The target is the nucleoid-associated protein APR03_000609 from Promicromonospora.

Target sequence: MSTTPEFDVKALAAQTRQMQESMARARERIEQLQATGNDGTGMVTATVGGDGRVLSLRIDPSVIDPTRPDVVEDLVVAATNTAIDALRDLHAESIGAVTEQIGGLLDGLDGSPFGGAGHVPPPEQHR

Starting minibinder sequence: PSFDFDLRILDAMEKNLPRALELLEEMEKDPKLDYEALEILAQIFKQNRELEREYEREREKER

Structure prediction before any mutation:
Amino acid sequence: MSTTPEFDVKALAAQTRQMQESMARARERIEQLQATGNDGTGMVTATVGGDGRVLSLRIDPSVIDPTRPDVVEDLVVAATNTAIDALRDLHAESIGAVTEQIGGLLDGLDGSPFGGAGHVPPPEQHR
Amino acid sequence: PSFDFDLRILDAMEKNLPRALELLEEMEKDPKLDYEALEILAQIFKQNRELEREYEREREKER
């Protein structure tokens, strides 16, 4: 922050370009994300992609019982929901990094002249 | 809660930036202060702040 009121167009342009690059990186990161979850015992593992699609399931044959399909169904639901919860956390991390920069852009405009005020603040008054 | 919502918010924020960069680049070429351009810039960045607030509200609903 400058000790004198000053509007720096070059700095704001650089910050805006950096924000654009950060958003592109966040989008690319999200598109490449994968998250895993298991049923709590490790017998079923689910993998989901960045858009929330289920990419794969691994099911240990020991839980496959033709007389009790409900067992494997419950384990798949648990593993998938755990993977989705993990993905939600990864999304929040990726987007949170970008959203922190928005305040910086508005702060960059705080030094802009105010037409209604008609004054340049005195240099010694700090702010 | 939809992962598509997250991507739509990010896309909306990104789409606001080319206009802001165009204005800033014009101001770099002509160093005269242009209060109309400054007002437009403030509106663009405030729109992105509002999108961020919408995103944060939706995240809090999911907790």

All structures and binding effects here are model predictions, and experiments might show something different.

The first design carries D6E in the binder's first helix, where D6 hydrogen-bonds to target H91 and rests against I95. The mutation is predicted to weaken binding. E6 still reaches I95 but loses the hydrogen bond. Since the charge is unchanged, the extra methylene probably carries the carboxylate out of position for the histidine. The starting design remains the current lead.

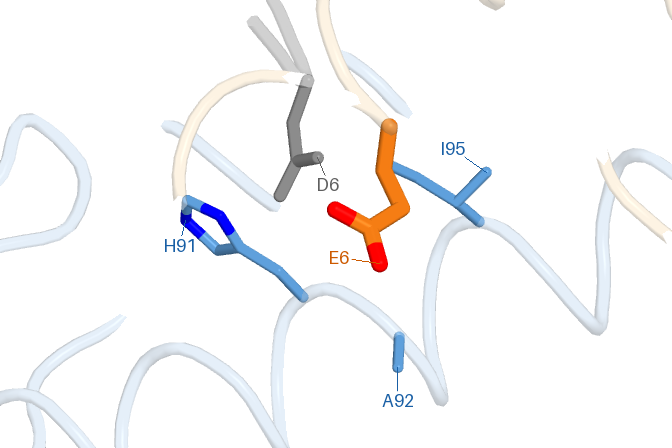
D6E beside target H91, A92 and I95, with the old side chain in gray, the new one in orange and target residues in blue. These views use one predicted model apiece and draw its polar contacts as dashes; the discussion ignores those that don't recur across predictions.

L21K, further along the same helix, replaces a leucine that lies against target T16 and R17. Predicted affinity is severely compromised. The model finds no reliable placement for this variant, so its contacts cannot be read. Plausibly, lysine both removes a nonpolar contact and brings a positive charge close to target R17.

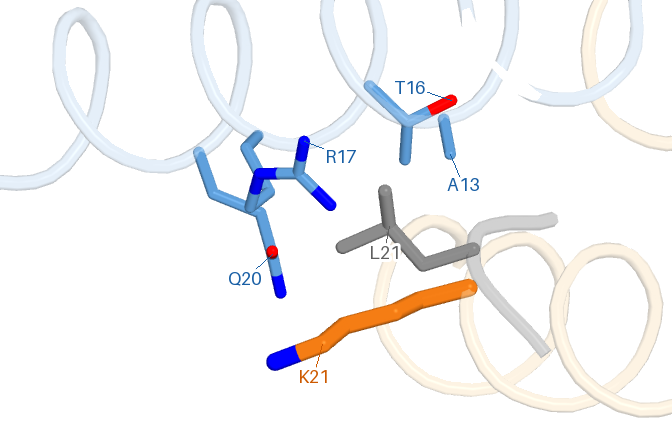
L21K with target A13, T16, R17 and Q20.

E56S changes a glutamate in the binder's second helix that only grazes target T99. Modelled recognition of the target is essentially intact. S56 makes no lasting contact, while binder R49 gains a hydrogen bond to the backbone of target L106. The glutamate seems to contribute little, and with no clear gain the mutation is not kept.

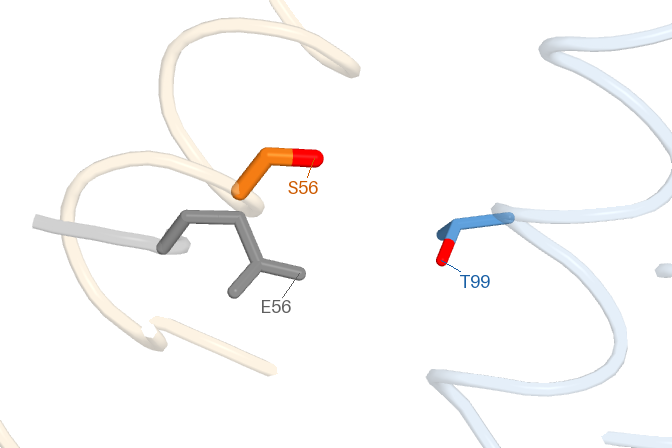
E56S near target T99.

L17A shortens a first-helix leucine that sits against target M19, Q20 and M23. As a variant of the current lead, it is expected to be a much weaker binder. A17 touches only Q20, and a new contact between binder L21 and target A13 does not compensate. The leucine's reach to the methionines is the likely loss, since a methyl group leaves their greasy side chains uncovered.

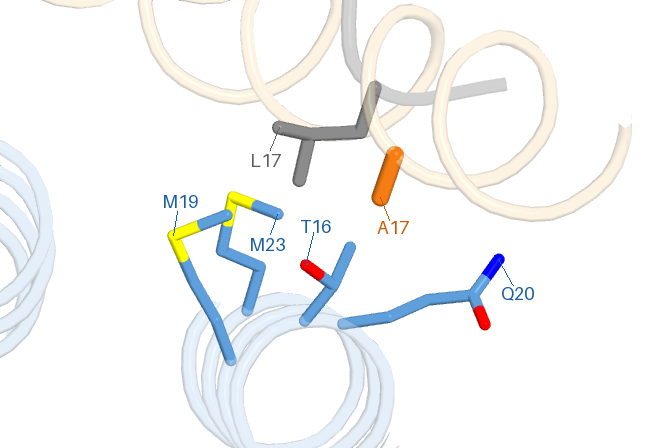
L17A with target T16, M19, Q20 and M23.

L7F/E52I alters both helices, at a leucine touching target I30 and a glutamate touching target T99. The pair is predicted to improve binding. Binder F7 keeps I30 and extends to target D51 and H91, while I52 keeps T99 and adds target I102. Binder R49 also gains the backbone hydrogen bond to L106 that brought no clear benefit with E56S. Both new side chains plausibly bury more nonpolar surface, though this design cannot divide the credit between them. It becomes the current lead.

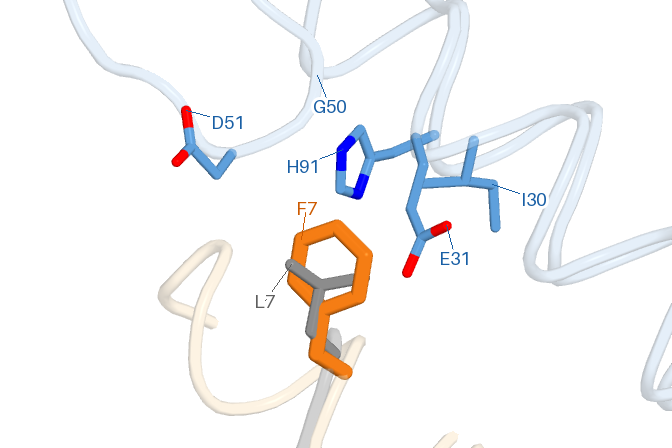
L7F with target I30, E31, G50, D51 and H91.

F7R/L21Y replaces the binder phenylalanine that spans target I30, D51 and H91, along with the leucine that now meets target A13, T16 and R17. Computed affinity falls sharply. R7 trades the ring's contacts for a hydrogen bond to the backbone of target G50, and Y21 retains only R17. Both sites lose close packing, so either mutation or both could be responsible.

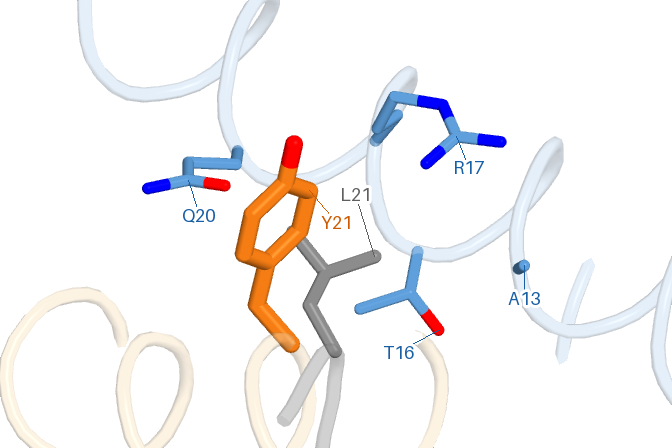
L21Y with target A13, T16, R17 and Q20.

R49I changes a second-helix arginine that lies along target L106, hydrogen-bonds to its backbone and forms a salt bridge with target D110. In this variant, predicted recognition is far poorer. I49 still touches L106 but can make neither polar interaction, and binder L10 loses target M23. This site appears to need the arginine's charged, hydrogen-bonding tip as well as its hydrocarbon stem.

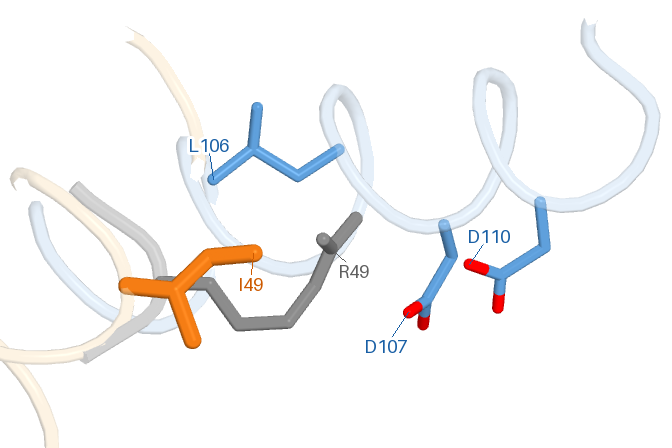
R49I with target L106, D107 and D110.

E14N/F45L changes a binder glutamate that touches target M23 and pairs with R27, and a binder phenylalanine nestled among target L12, L106, L109 and F114. The variant is modelled as a weaker binder than the current lead. N14 keeps M23 without the salt bridge, and L45 reaches only L106. Binder F7 and D11 gain contact with target R27, while binder E28 loses target K10. Either the missing charge pair or the underfilled hydrophobic cluster could explain the decline.

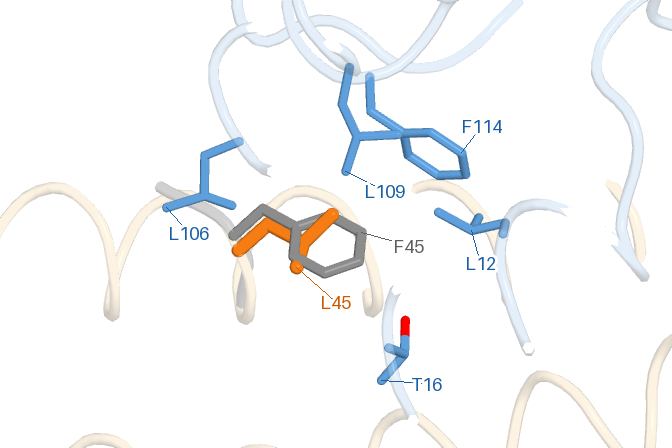
F45L with target L12, T16, L106, L109 and F114.

F7L/L24Y takes the binder's ring away from target I30, D51 and H91, and enlarges a leucine that rests on target L12 and A13. Together the mutations are predicted to weaken binding. L7 touches only I30. Y24 keeps the leucine's partners, adds target V9 and T16, and hydrogen-bonds to T16. Among other shifts, binder E25 loses its salt bridge to target R17. The tyrosine's added contacts may fail to offset the missing ring, or its bulk may itself disturb neighboring interactions.

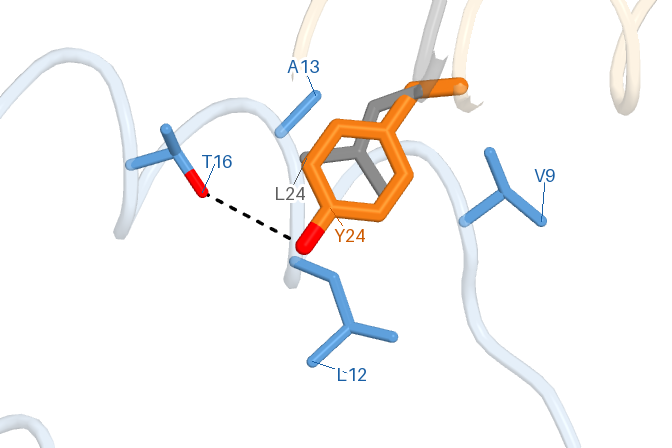
L24Y with target V9, L12, A13 and T16.

L10M replaces a first-helix leucine lying between target M23 and I95. Expected affinity is about the same. M10 keeps both partners and also reaches target A26, R27 and I30. The wider reach brings no clear gain, perhaps because methionine is more flexible and costs more to hold in place. The current lead keeps its leucine.

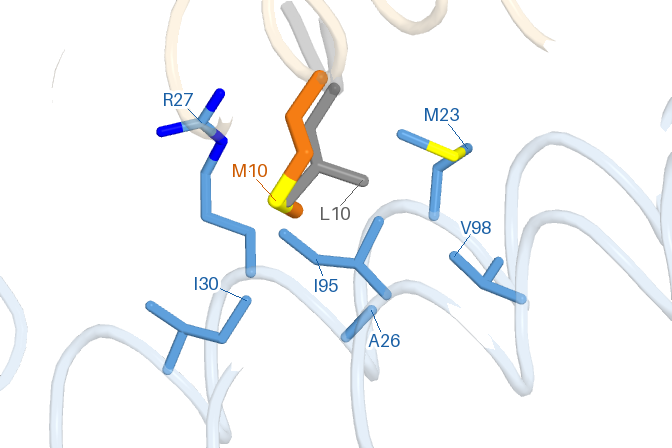
L10M with target M23, A26, R27, I30, I95 and V98.

L10R puts arginine into the same space between target M23 and I95. Modelled recognition is much poorer. R10 keeps those contacts and adds target R27, bringing like charges close together. Binder F3 loses target G52 and I84 and binder F7 loses D51, although binder Y55 gains hydrogen bonds to the backbone of target A92 and G96. Because the long but neutral methionine is tolerated, charge is the likelier problem.

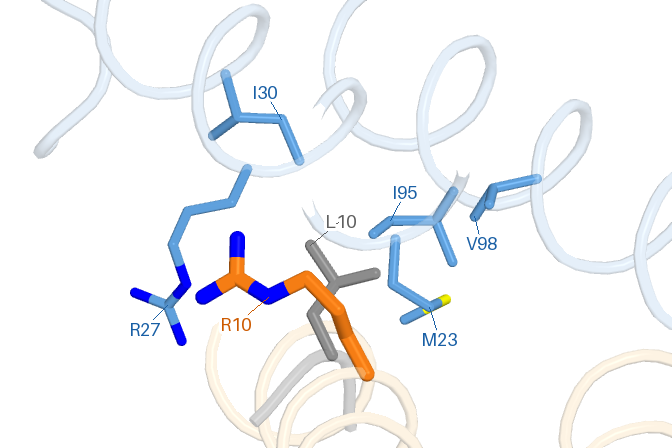
L10R with target M23, R27, I30, I95 and V98.

F7V changes only the binder phenylalanine that meets target I30, D51 and H91. The variant is predicted to be a weaker binder than the current lead. V7 holds no stable contact with the target, apparently being too short to bridge the gap. This isolates position 7 and supports a real contribution from the ring, consistent with the paired designs that remove it.

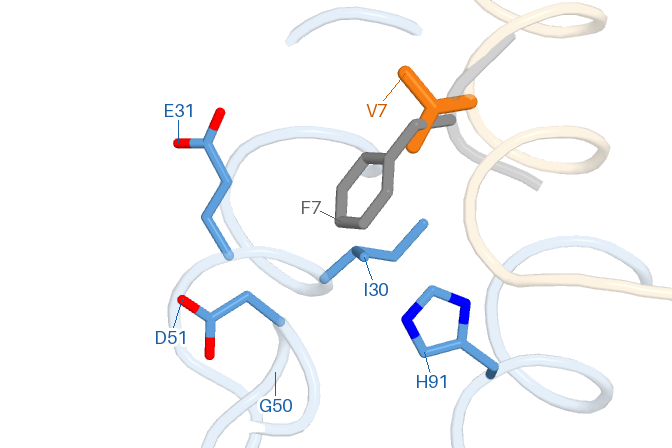
F7V with target I30, E31, G50, D51 and H91.

L10A trims the binder leucine between target M23 and I95 to a methyl group. The mutation is predicted to weaken binding. A10 touches target M23 and R27 but no longer I95. Nearby contacts rearrange, with binder E14 moving from target M23 to A24, and binder E62 loses its salt bridge to target R88. Taken with methionine and arginine, this suggests that position 10 needs an uncharged side chain long enough to reach I95.

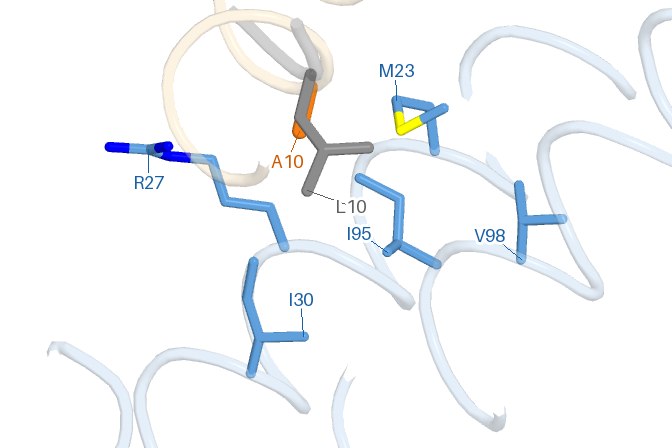
L10A with target M23, R27, I30, I95 and V98.

Y35H changes a second-helix tyrosine that has no persistent contact with the target. Computed affinity is essentially unaltered. H35 makes no persistent contact either, as fits a position outside the working interface, and the mutation is not carried forward.

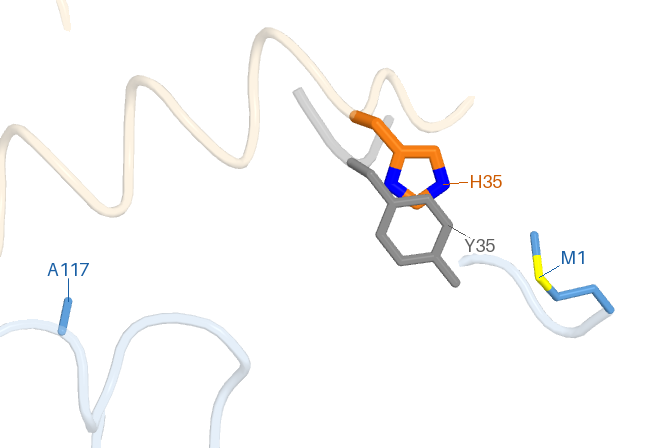
Y35H with target M1 and A117.

D6N replaces the binder aspartate that hydrogen-bonds to target H91 and lies against H91 and I95. Predicted recognition of the target is better. N6 keeps the hydrogen bond and the I95 contact. Elsewhere, binder E14 adds packing against target R27, and binder E62 loses its salt bridge to target R88. These contacts do not clearly explain the gain. Asparagine preserves the length that glutamate exceeds, and a neutral amide may be cheaper to bury beside I95 than a carboxylate. This design becomes the current lead.

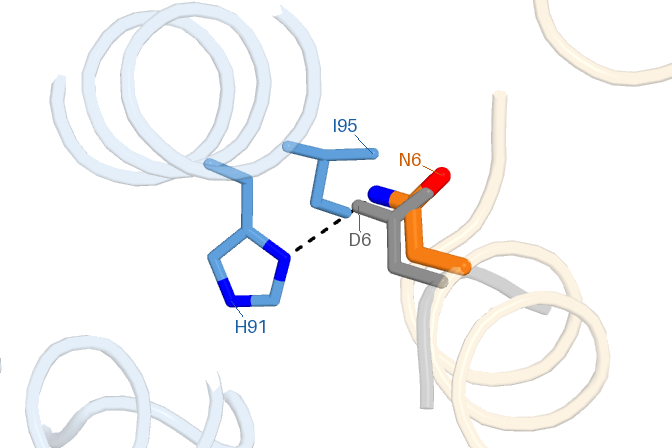
D6N with target H91 and I95.

L10M/Y55W changes the binder leucine between target M23 and I95, and a second-helix tyrosine that also touches I95. The variant is expected to bind about as well as the current lead. M10 again extends to target A26, R27 and I30, and W55 adds target A92 and G96. Meanwhile binder F3 loses target G52, binder F7 loses D51, and binder R49 loses a hydrogen bond to the backbone of target F114. The gains and losses may cancel, and neither mutation is kept.

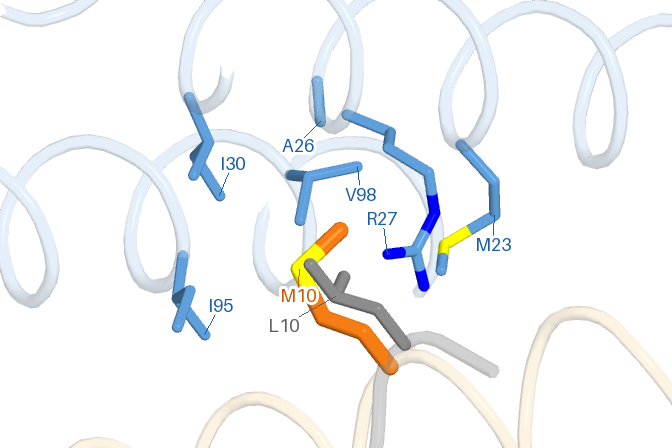
L10M with target M23, A26, R27, I30, I95 and V98.

L24V/L33F changes the binder leucine on target L12 and A13, and a loop leucine with no regular target partner. The pair is predicted to weaken binding. V24 keeps its contacts and adds target T16, while F33 touches target P5. Among several shifts, binder L21 loses target A13 and binder E28 trades target V9 for a salt bridge with R17. The contacts offer no clear explanation. Valine's lower helix propensity could contribute, but the two mutations are not separated.

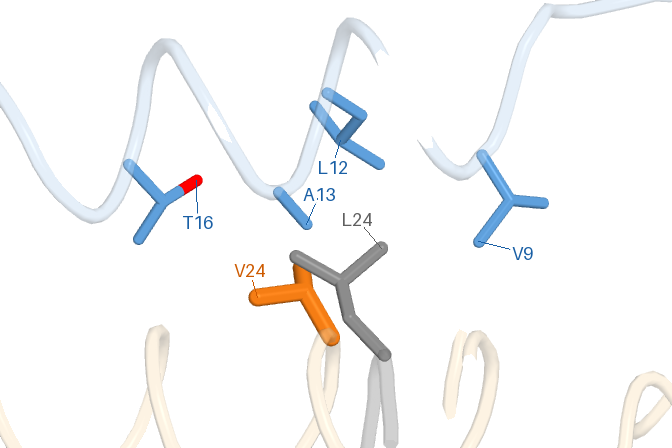
L24V with target V9, L12, A13 and T16.

F3S/Y55L replaces a binder phenylalanine seated among target G52, I84, L87, R88 and H91, and the tyrosine beside target I95. Modelled affinity is compromised. S3 retains only R88, L55 meets target T99 instead of I95, and binder F7 loses D51 amid other shifts along the first helix. Emptying the phenylalanine's pocket is a plausible cause, though Y55L may share the cost.

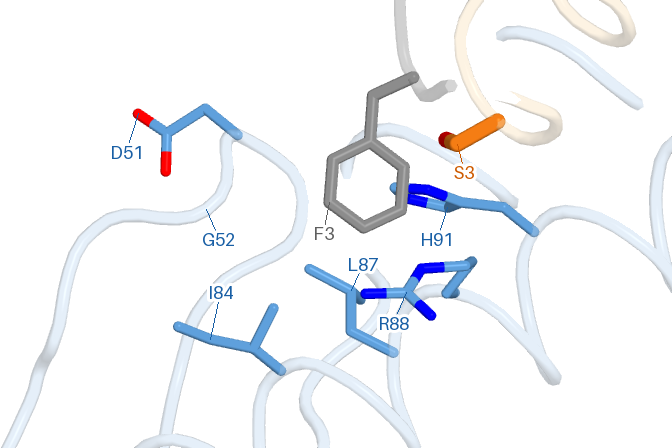
F3S with target D51, G52, I84, L87, R88 and H91.

The best design overall is the starting binder with D6N/L7F/E52I. It is predicted to bind far better than the start, and its interface is modelled with confidence.

Final sequence: PSFDFNFRILDAMEKNLPRALELLEEMEKDPKLDYEALEILAQIFKQNRELIREYEREREKER

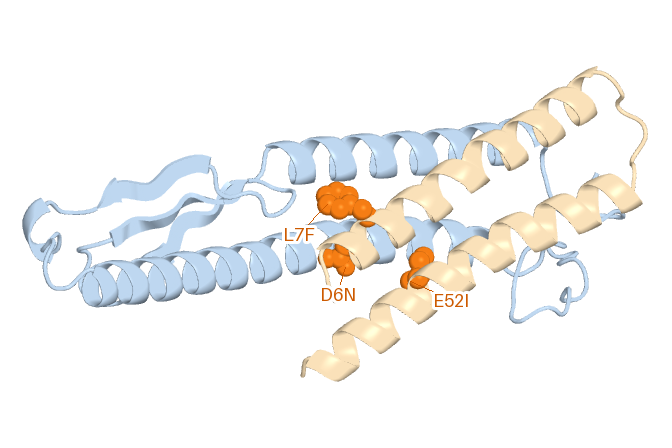
The final complex, with the target in pale blue, the binder in pale orange and the side chains that differ from the start as orange spheres.

For this target, the predictions favor a long nonpolar face with a few well-placed polar groups. On the binder's first helix, single mutations support phenylalanine at 7 against target I30, D51 and H91, leucine or methionine at 10 between target M23 and I95, leucine at 17 by target M19 and Q20, and leucine at 21 over target A13, T16 and R17. Binder position 6 does best with asparagine, a short, neutral hydrogen-bond partner for target H91. On the second helix, R49 matters greatly, probably through polar bonds to the target around L106.

Evidence from paired mutations is less direct, but favors keeping binder F3 in the pocket by target I84 and L87, F45 in the cluster around target L106 and F114, I52 against target T99 and I102, L24 on target L12 and A13, and E14 paired with target R27. Binder positions 35 and 56 tolerate the changes tried. The predictions argue against shrinking the nonpolar anchors, lengthening the side chain at 6, replacing R49 with a purely nonpolar residue, and placing positive charge at binder 10 or 21, next to target R27 and R17. Extra contacts alone are a poor guide to predicted affinity, since they often come with losses elsewhere.